The starting design was an antibody Fv that sat against a Cyanovirin-N domain-containing protein from leotiomyceta, with all six CDRs touching a surface of strands, loops and helices. All structures and outcomes described here came from computation, and none from experiment.

Target sequence: MTFYHSAEDIRIEGSVLKARLRTAGGEWNDSEIDLNSCIGNDNGHFTWDGEGFAHSADNIHFALEGDGDVPVLRASLRDADGNEESRDINLGERITNEDGHFRFS

Starting design: VH: QVQLVQSGAEVKKPGASVKVSCKAFGYTFTSHAIHWVRQAPGQGLEWVGWIGFKSGRTRYAQKFQGRVTMTRDTSISTAYMELSRLRSDDTAVYYCARRVVLVSGRISEYWGQGTMVTVSS VL: DIQMTQSPSSVSASVGDRVTIACQASQSISNLFNWYQQRPGKAPQLLIYKASTLESGVPSRFSGSGSGTDFTLTINSLQPEDFATYYCQQYAHNTRTFGGGTKLEIK

The two are predicted to dock like this:
Amino acid sequence: MTFYHSAEDIRIEGSVLKARLRTAGGEWNDSEIDLNSCIGNDNGHFTWDGEGFAHSADNIHFALEGDGDVPVLRASLRDADGNEESRDINLGERITNEDGHFRFS
Amino acid sequence: QVQLVQSGAEVKKPGASVKVSCKAFGYTFTSHAIHWVRQAPGQGLEWVGWIGFKSGRTRYAQKFQGRVTMTRDTSISTAYMELSRLRSDDTAVYYCARRVVLVSGRISEYWGQGTMVTVSS
Amino acid sequence: DIQMTQSPSSVSASVGDRVTIACQASQSISNLFNWYQQRPGKAPQLLIYKASTLESGVPSRFSGSGSGTDFTLTINSLQPEDFATYYCQQYAHNTRTFGGGTKLEIK
């Protein structure tokens, strides 16, 4: 549980996660992070520490799930055989708000 | 500032194995993946693979599947690349590199100094 | 399985010249593409990521363009420190592949 408690207007545009993030001082900062820099597609599955997932993905979108507590990235990911499957990944696992800025940790 | 420091040069015979280390110093980006890249003398750059530092997940170039193993020790901020069944054409400088997503959202990339591995009979 | 074909393999130029280096991917990689500079005896350094975004500290005389399969590095008004080898690289498929390199030499 990292960024969504201190974030507003969370959306994804292509591979870029965007939001207004609360600073330590209580102000709001527009922030973004390109998830292609920290998420890959490994044979039709999201993988942290990889790169470029969006190149082989369709229907990329964001949702708060699990009673509004789980910030989920969803997409259809292409596997090595060319098949597509709906997948998700919990962004709260590795994405945080550090003083109004997204961080991959 | 982030710095990657690699282990020293190695001389090996064909058939042996080598294990190169890459220790990260500096700021708190220890969770970013480490990439390994090699360069034979007078030749171009060749990607070997990456290891996710936090997850331990690996991806290798197909050319190296079955001969390379990447590991890490998070307690000492160190990644390792081991190459087995060495051949003379494995003679190269081996680099580690880390792509880091900065607070601003910009990308920065840090490279080790390189480790010369010489394979000769 | 993505191949990167870089051209030319070498180019000779003078300080102040404009140089263009090309790279072609064997299949579309969107803009998931880097340019690197390597000076003799040194590790490579990232110049450009996402095809056209300069890394911090890279002079504005460097520019990158392209998307899909065709990419270009342009160096305007060459400086003495720009004589190096340049490599392209794709990162679209959870892997990376370098081009063959372009050695930029002083005329």
């Amino acid at each position: 549980m990292t960024f969504y408690h201190s974030a507003e207007d969370i959306r994804i545009e292509g591979s870029v996660l965007k939001a207004r993030l609360r600073t330590a001082g209580g102000e709001w900062n527009d922030s973004e992070i390109d998830l292609n820099s920290c998420i890959g597609n490994d044979n039709g599955h999201f993988t942290w520490d990889g790169e470029g997932f969006a190149h082989s993905a369709d229907n990329i979108h964001f949702a708060l799930e699990g009673d509004g507590d789980v910030p989920v990235l969803r997409a259809s990911l292409r596997d090595a055989d060319g098949n597509e499957e709906s997948r998700d990944i919990n962004l709260g696992e590795r994405i945080t708000n550090e003083d109004g800025h997204f961080r991959f940790s | 500032q982030v710095q990657l420091v690699q282990s020293g040069a190695e001389v090996k015979k064909p058939g042996a194995s080598v294990k190169v280390s890459c220790k990260a110093f500096g700021y708190t980006f220890t969770s970013h993946a480490i990439h390994w890249v090699r360069q034979a003398p007078g030749q171009g750059l060749e990607w070997v693979g990456w290891i996710g530092f936090k997850s331990g997940r690996t991806r290798y170039a197909q050319k190296f599947q079955g001969r390379v193993t990447m590991t890490r020790d998070t307690s000492i901020s160190t990644a390792y690349m081991e190459l087995s069944r060495l051949r003379s054409d494995d003679t190269a400088v081996y680099y580690c590199a880390r792509r880091v997503v900065l607070v601003s959202g910009r990308i920065s990339e840090y490279w080790g100094q390189g480790t010369m591995v010489t394979v000769s009979s | 399985d993505i191949q990167m074909t870089q051209s030319p393999s070498s180019v000779s130029a003078s300080v102040g010249d404009r140089v263009t280096i090309a790279c072609q991917a064997s299949q579309s990689i969107s803009n998931l593409f880097n340019w690197y500079q390597q000076r003799p005896g040194k590790a490579p350094q990232l110049l450009i990521y996402k095809a056209s975004t300069l890394e911090s500290g890279v002079p504005s005389r460097f520019s990158g363009s392209g998307s899909g399969t065709d990419f270009t590095l342009t160096i305007n008004s060459l400086q003495p420190e720009d004589f190096a080898t340049y490599y392209c690289q794709q990162y679209a498929h959870n892997t990376r592949t370098f081009g063959g390199g372009t050695k930029l030499e002083i005329k």

Binder residues carry the prefix H: (heavy chain) or L: (light chain), and target residues carry none. Numbering runs sequentially along each chain and follows no antibody scheme.

In the starting model, the target loop residue E51 formed salt bridges with H:R99 and L:R96, lay against L:Y91, and hydrogen-bonded through its backbone to L:N94. H:W50 covered the neighbouring D49 and G50, while H:S55 hydrogen-bonded to D49. L:S28, L:S30, L:A92 and L:H93 gathered around the helical H55. Elsewhere, H:R59 paired with D42 and L:K50 with D34, H:S31 met R94 and S105, and H:V103 rested on H101 and R103.

The first mutant, H:F53N with H:R57L in CDR-H2, was predicted to be a large loss for binding. H:F53 had made no lasting target contact, and H:R57 had only grazed T47. The mutant could not be placed reliably on the target, and these sparse contacts did not explain why. The starting design remained the current lead.

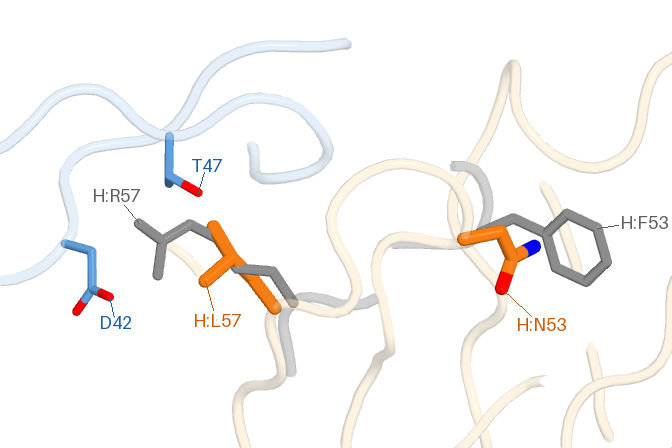
H:R57L and H:F53N are overlaid on the earlier pose near D42 and T47, with old side chains in gray, new ones in orange and target residues in blue. In every panel, a dashed line is a polar contact in that particular model; the discussion ignores those that don't recur across predictions.

The binder with H:A33T and H:V103L was a far weaker predicted hit than the current lead. H:A33 in CDR-H1 had lightly touched D49, and H:V103 in CDR-H3 had leaned on H101 and R103. No dependable pose emerged. Both substitutions added bulk, so crowding was plausible, but their effects were not separated.

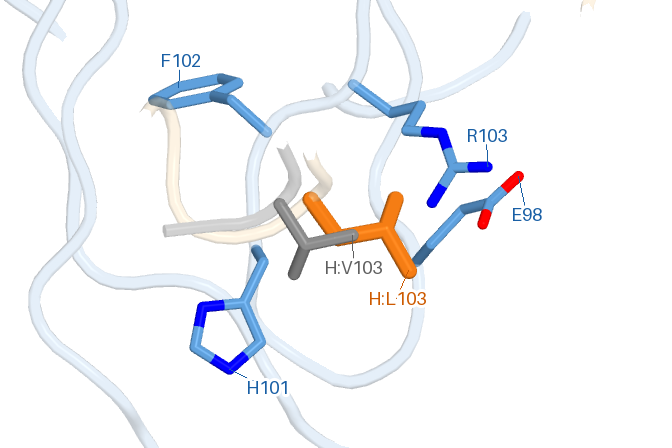
H:V103L is overlaid on the earlier pose beside E98, H101, F102 and R103.

Computed binding strength for the L:R96N mutant was far lower than for the current lead. The CDR-L3 arginine had formed a salt bridge with E51, which a short, neutral asparagine cannot reproduce. The mutant's placement was uncertain, suggesting that this charge pair helped anchor the complex.

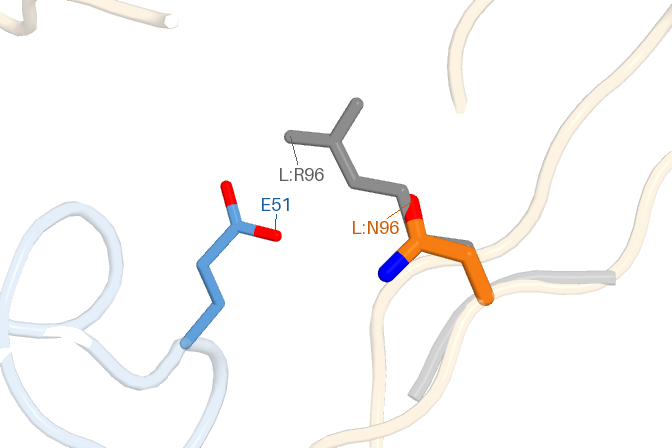
L:R96N is superimposed on the earlier pose next to E51.

Under H:S104N and L:S30D, predicted affinity for the target went up. H:S104 in CDR-H3 had lacked a steady partner, whereas the longer asparagine brushed S31, E32 and H101. In CDR-L1, L:D30 kept the hydrogen bond that serine had made to H55. New packing also appeared, of H:R99 on E51 and of H:V101 on S37 and F104, so CDR-H3 may have settled more closely. Both substitutions were carried forward.

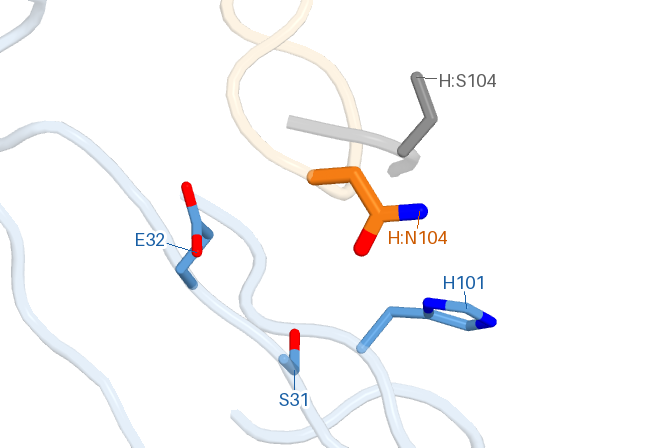
H:S104N is shown with target residues S31, E32 and H101.

The L:Y91K mutant's modelled binding fell far short of the current lead's. The CDR-L3 tyrosine had lain against E51, and with lysine no trustworthy pose was found. Although lysine complements glutamate in charge, it probably could not replace the broad packing surface of the ring.

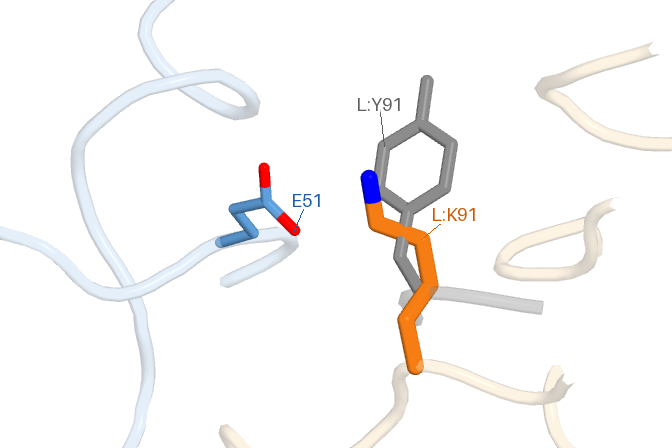
L:Y91K is shown beside E51.

H:R57N was, by prediction, a gain for binding. Where arginine had only skimmed T47, asparagine hydrogen-bonded to T47 and to the backbone of W48. A compact amide, able to donate and accept hydrogen bonds, apparently suited this strand better. H:N104 also gained a hydrogen bond to target S31, while H:V101 lost its packing on I33. This mutant became the current lead.

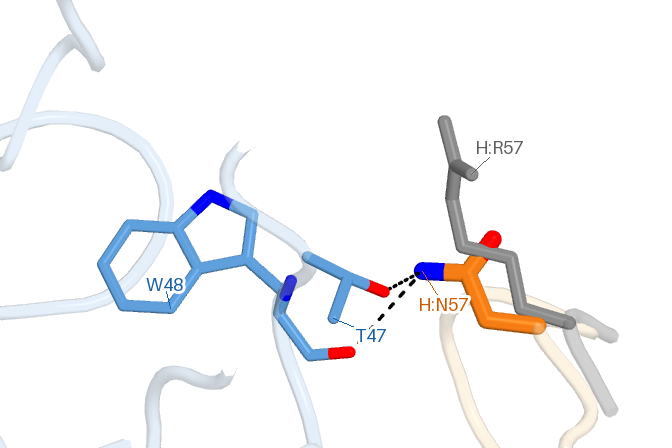
H:R57N is shown with T47 and W48.

The binder with H:A33F and H:S55T was a much weaker computed hit than the current lead. Phenylalanine pressed on D49, which alanine had scarcely reached, and threonine preserved the serine's hydrogen bond to it. The pose shifted, however, and H:K54 and H:R99 lost their packing on R94 and E51, respectively. Extra bulk around D49 may have displaced the binder, although neither substitution was tested alone.

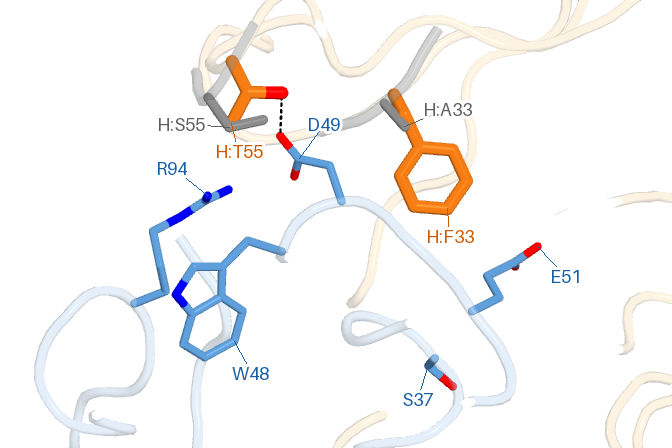
H:A33F and H:S55T are shown with S37, W48, D49, E51 and R94.

Predicted binding strength for the L:D30S reversion seemed level with that of the current lead. Either side chain hydrogen-bonded to H55, so the negative charge appeared unnecessary. H:V101 regained I33, and H:N104 lost its bond to target S31. The result pointed to H:S104N as the likelier source of the earlier joint gain. The lead retained L:D30.

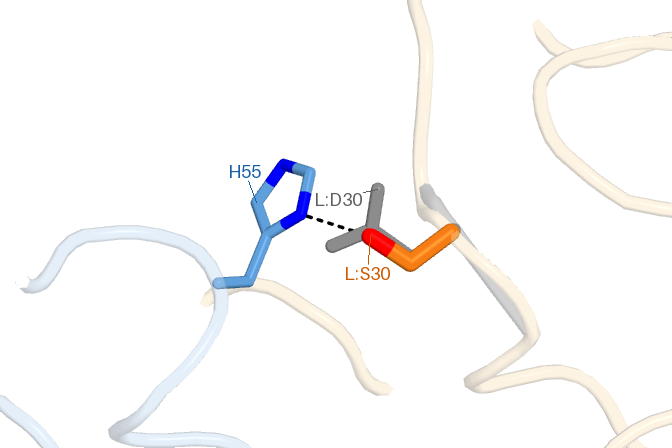
L:D30S is shown next to H55.

Under H:K54Q and H:R59L, modelled affinity dropped sharply. H:K54 had lain against R94, despite their like charges, and hydrogen-bonded to the backbone of S105. H:R59 only lightly touched D42 in this lead. The mutant had no reliable pose. Any relief of repulsion at R94 was perhaps outweighed by removing two positive charges near an otherwise acidic surface.

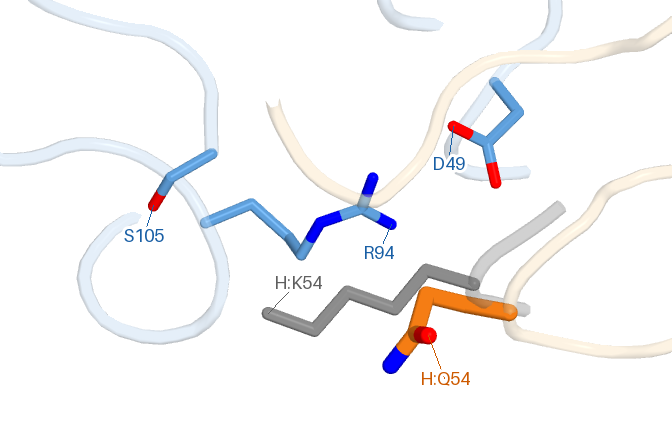
H:K54Q is overlaid on the earlier pose with D49, R94 and S105.

The L:Y91R mutant's predicted binding underperformed that of the current lead by a wide margin. Arginine stayed against E51 and even added a salt bridge, while L:L32 lost its packing on N36. These contacts alone did not explain so large a loss. Taken with L:Y91K, it suggested that another cation fitted poorly where H:R99 and L:R96 already engaged E51.

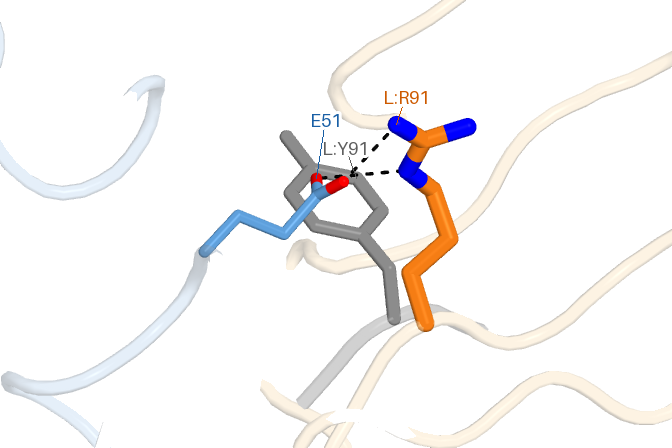
L:Y91R is shown with E51.

L:L32Y was computed to be a loss for binding. The CDR-L1 leucine had contacted N36, G52 and H55. Tyrosine stayed on N36 and hydrogen-bonded to it and to D34, but gave up the other two. H:V103 also lost its packing on H101, and H:N104 its bond to target S31. The new polar contacts apparently did not repay these losses.

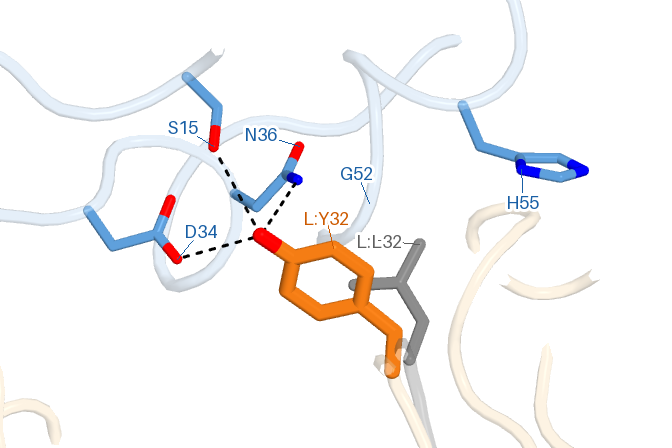
L:L32Y is shown among S15, D34, N36, G52 and H55.

The binder with H:L102G and H:V103L was a stronger predicted hit than the current lead. H:L102 had held no stable contact, while glycine came just within reach of F102 and R103. H:L103 kept the valine's contacts with H101 and R103 and extended to E98. Because H:V103L had fared badly alongside H:A33T, either the threonine caused that loss or the leucine needed a flexible glycine beside it. Both H:L102G and H:V103L entered the lead.

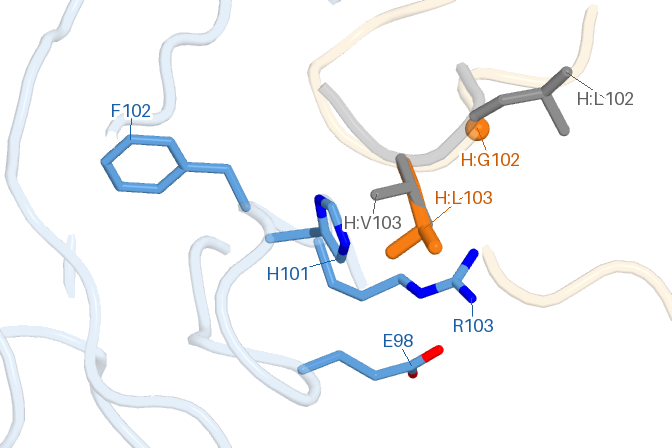
H:V103L and H:L102G are shown with E98, H101, F102 and R103.

Modelled binding strength for the L:F33L mutant was about equal to that of the current lead. Neither side chain steadily touched the target. L:N94 gained packing on G40 and N41 as L:L32 lost it on G52 and H55, indirect changes that may have cancelled. The substitution was not kept.

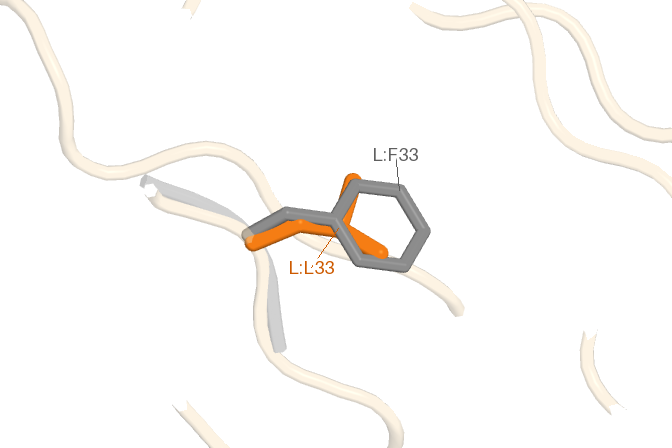
L:F33L is shown with no target residue close enough to be drawn.

Under H:R99K and H:V100E, expected affinity rose. Lysine preserved the salt bridge to E51 and the hydrogen bond to the S37 backbone, without arginine's packing on E51. Neither H:V100 nor H:E100 had a steady target partner, and L:D30 lost packing on H55. The contacts therefore did not explain the improvement. The pair was carried forward together.

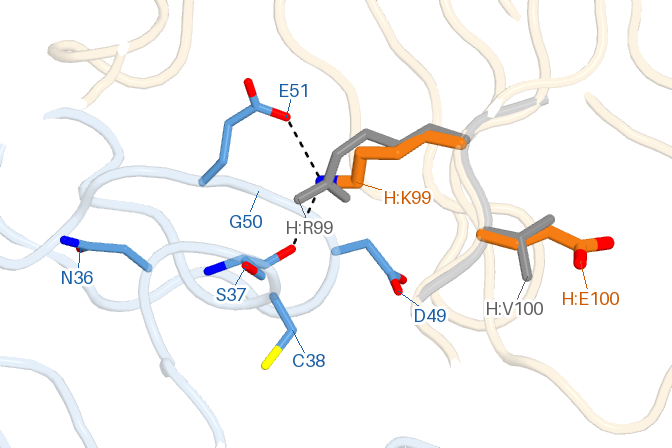
H:R99K and H:V100E are shown with N36, S37, C38, D49, G50 and E51.

The computed binding of the mutant with H:H32Q and H:N104D trailed that of the current lead. In the lead, H:N104 lay against H101 and hydrogen-bonded to it and to the F102 backbone. Aspartate held none of these contacts, perhaps because its charged side chain cannot donate a hydrogen bond. H:Q32 rested on F104, whereas histidine had grazed D49, and H:K99 gained packing on S37. However, H:V101 lost F104, H:L103 lost E98, and H:S55 lost its backbone bond to D49. The contacts implicated H:N104D, but no mutant isolated it.

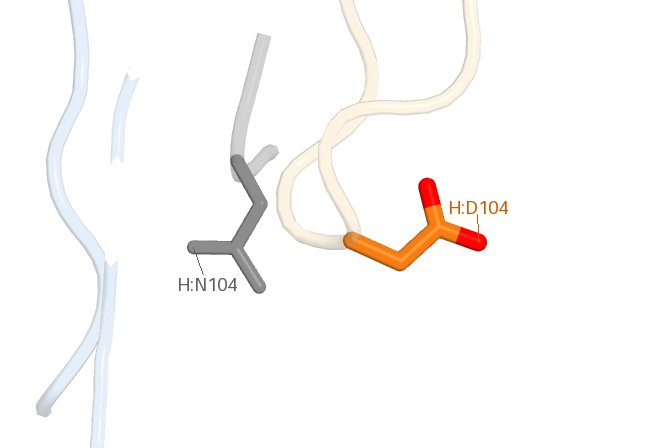
H:N104D is shown with the old binder overlaid on the new pose and no target residue near enough to be drawn.

L:H93L was predicted to make little difference to binding. The CDR-L3 histidine had rested against H55, and leucine made only glancing contact. Other light-chain residues also held H55, which may have made this contact dispensable. The current lead was unchanged.

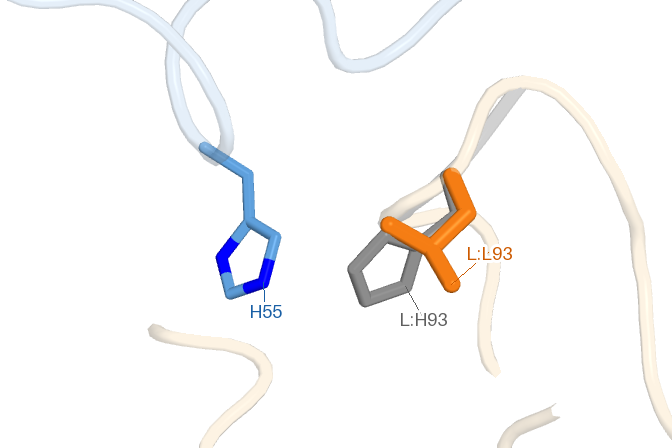
L:H93L is shown beside H55.

The best design overall was the lead established by H:R99K and H:V100E, which also carried H:R57N, H:L102G, H:V103L, H:S104N and L:S30D. It was predicted to bind far better than the starting design, and its interface was modelled with confidence.

Final design: VH: QVQLVQSGAEVKKPGASVKVSCKAFGYTFTSHAIHWVRQAPGQGLEWVGWIGFKSGNTRYAQKFQGRVTMTRDTSISTAYMELSRLRSDDTAVYYCARKEVGLNGRISEYWGQGTMVTVSS VL: DIQMTQSPSSVSASVGDRVTIACQASQSIDNLFNWYQQRPGKAPQLLIYKASTLESGVPSRFSGSGSGTDFTLTINSLQPEDFATYYCQQYAHNTRTFGGGTKLEIK

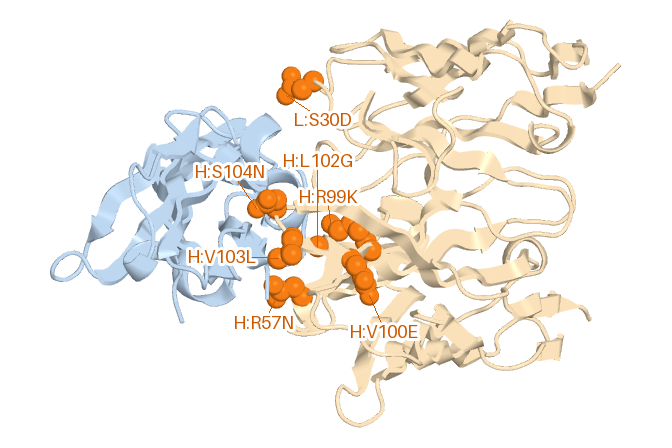
The whole final complex is shown with the target in pale blue, the binder in pale orange and the side chains that differ from the start as orange spheres.

Overall, the predictions favored a binder that held E51 between two cations, L:R96 and a lysine or arginine at H:99, with the neutral ring of L:Y91 alongside. Along the target's strands they favored neutral amides: H:N57 for T47 and W48, and H:N104 for H101 and F102. Leucine suited L:32, against N36, G52 and H55, and also suited H:103, across E98, H101 and R103, when glycine preceded it. H:S31, H:W50 and L:K50 contributed further contacts but were never varied. The surroundings of H55 were more permissive, accepting serine or aspartate at L:30 and histidine or leucine at L:93. The predictions argued against losing the charge of L:R96, placing a cation at L:91 or putting tyrosine at L:32. On the evidence of paired substitutions only, they also disfavored added bulk at H:33 near D49, neutralizing H:K54 and H:R59 together, combining H:F53N with H:R57L, and replacing the amide of H:N104 with an acid.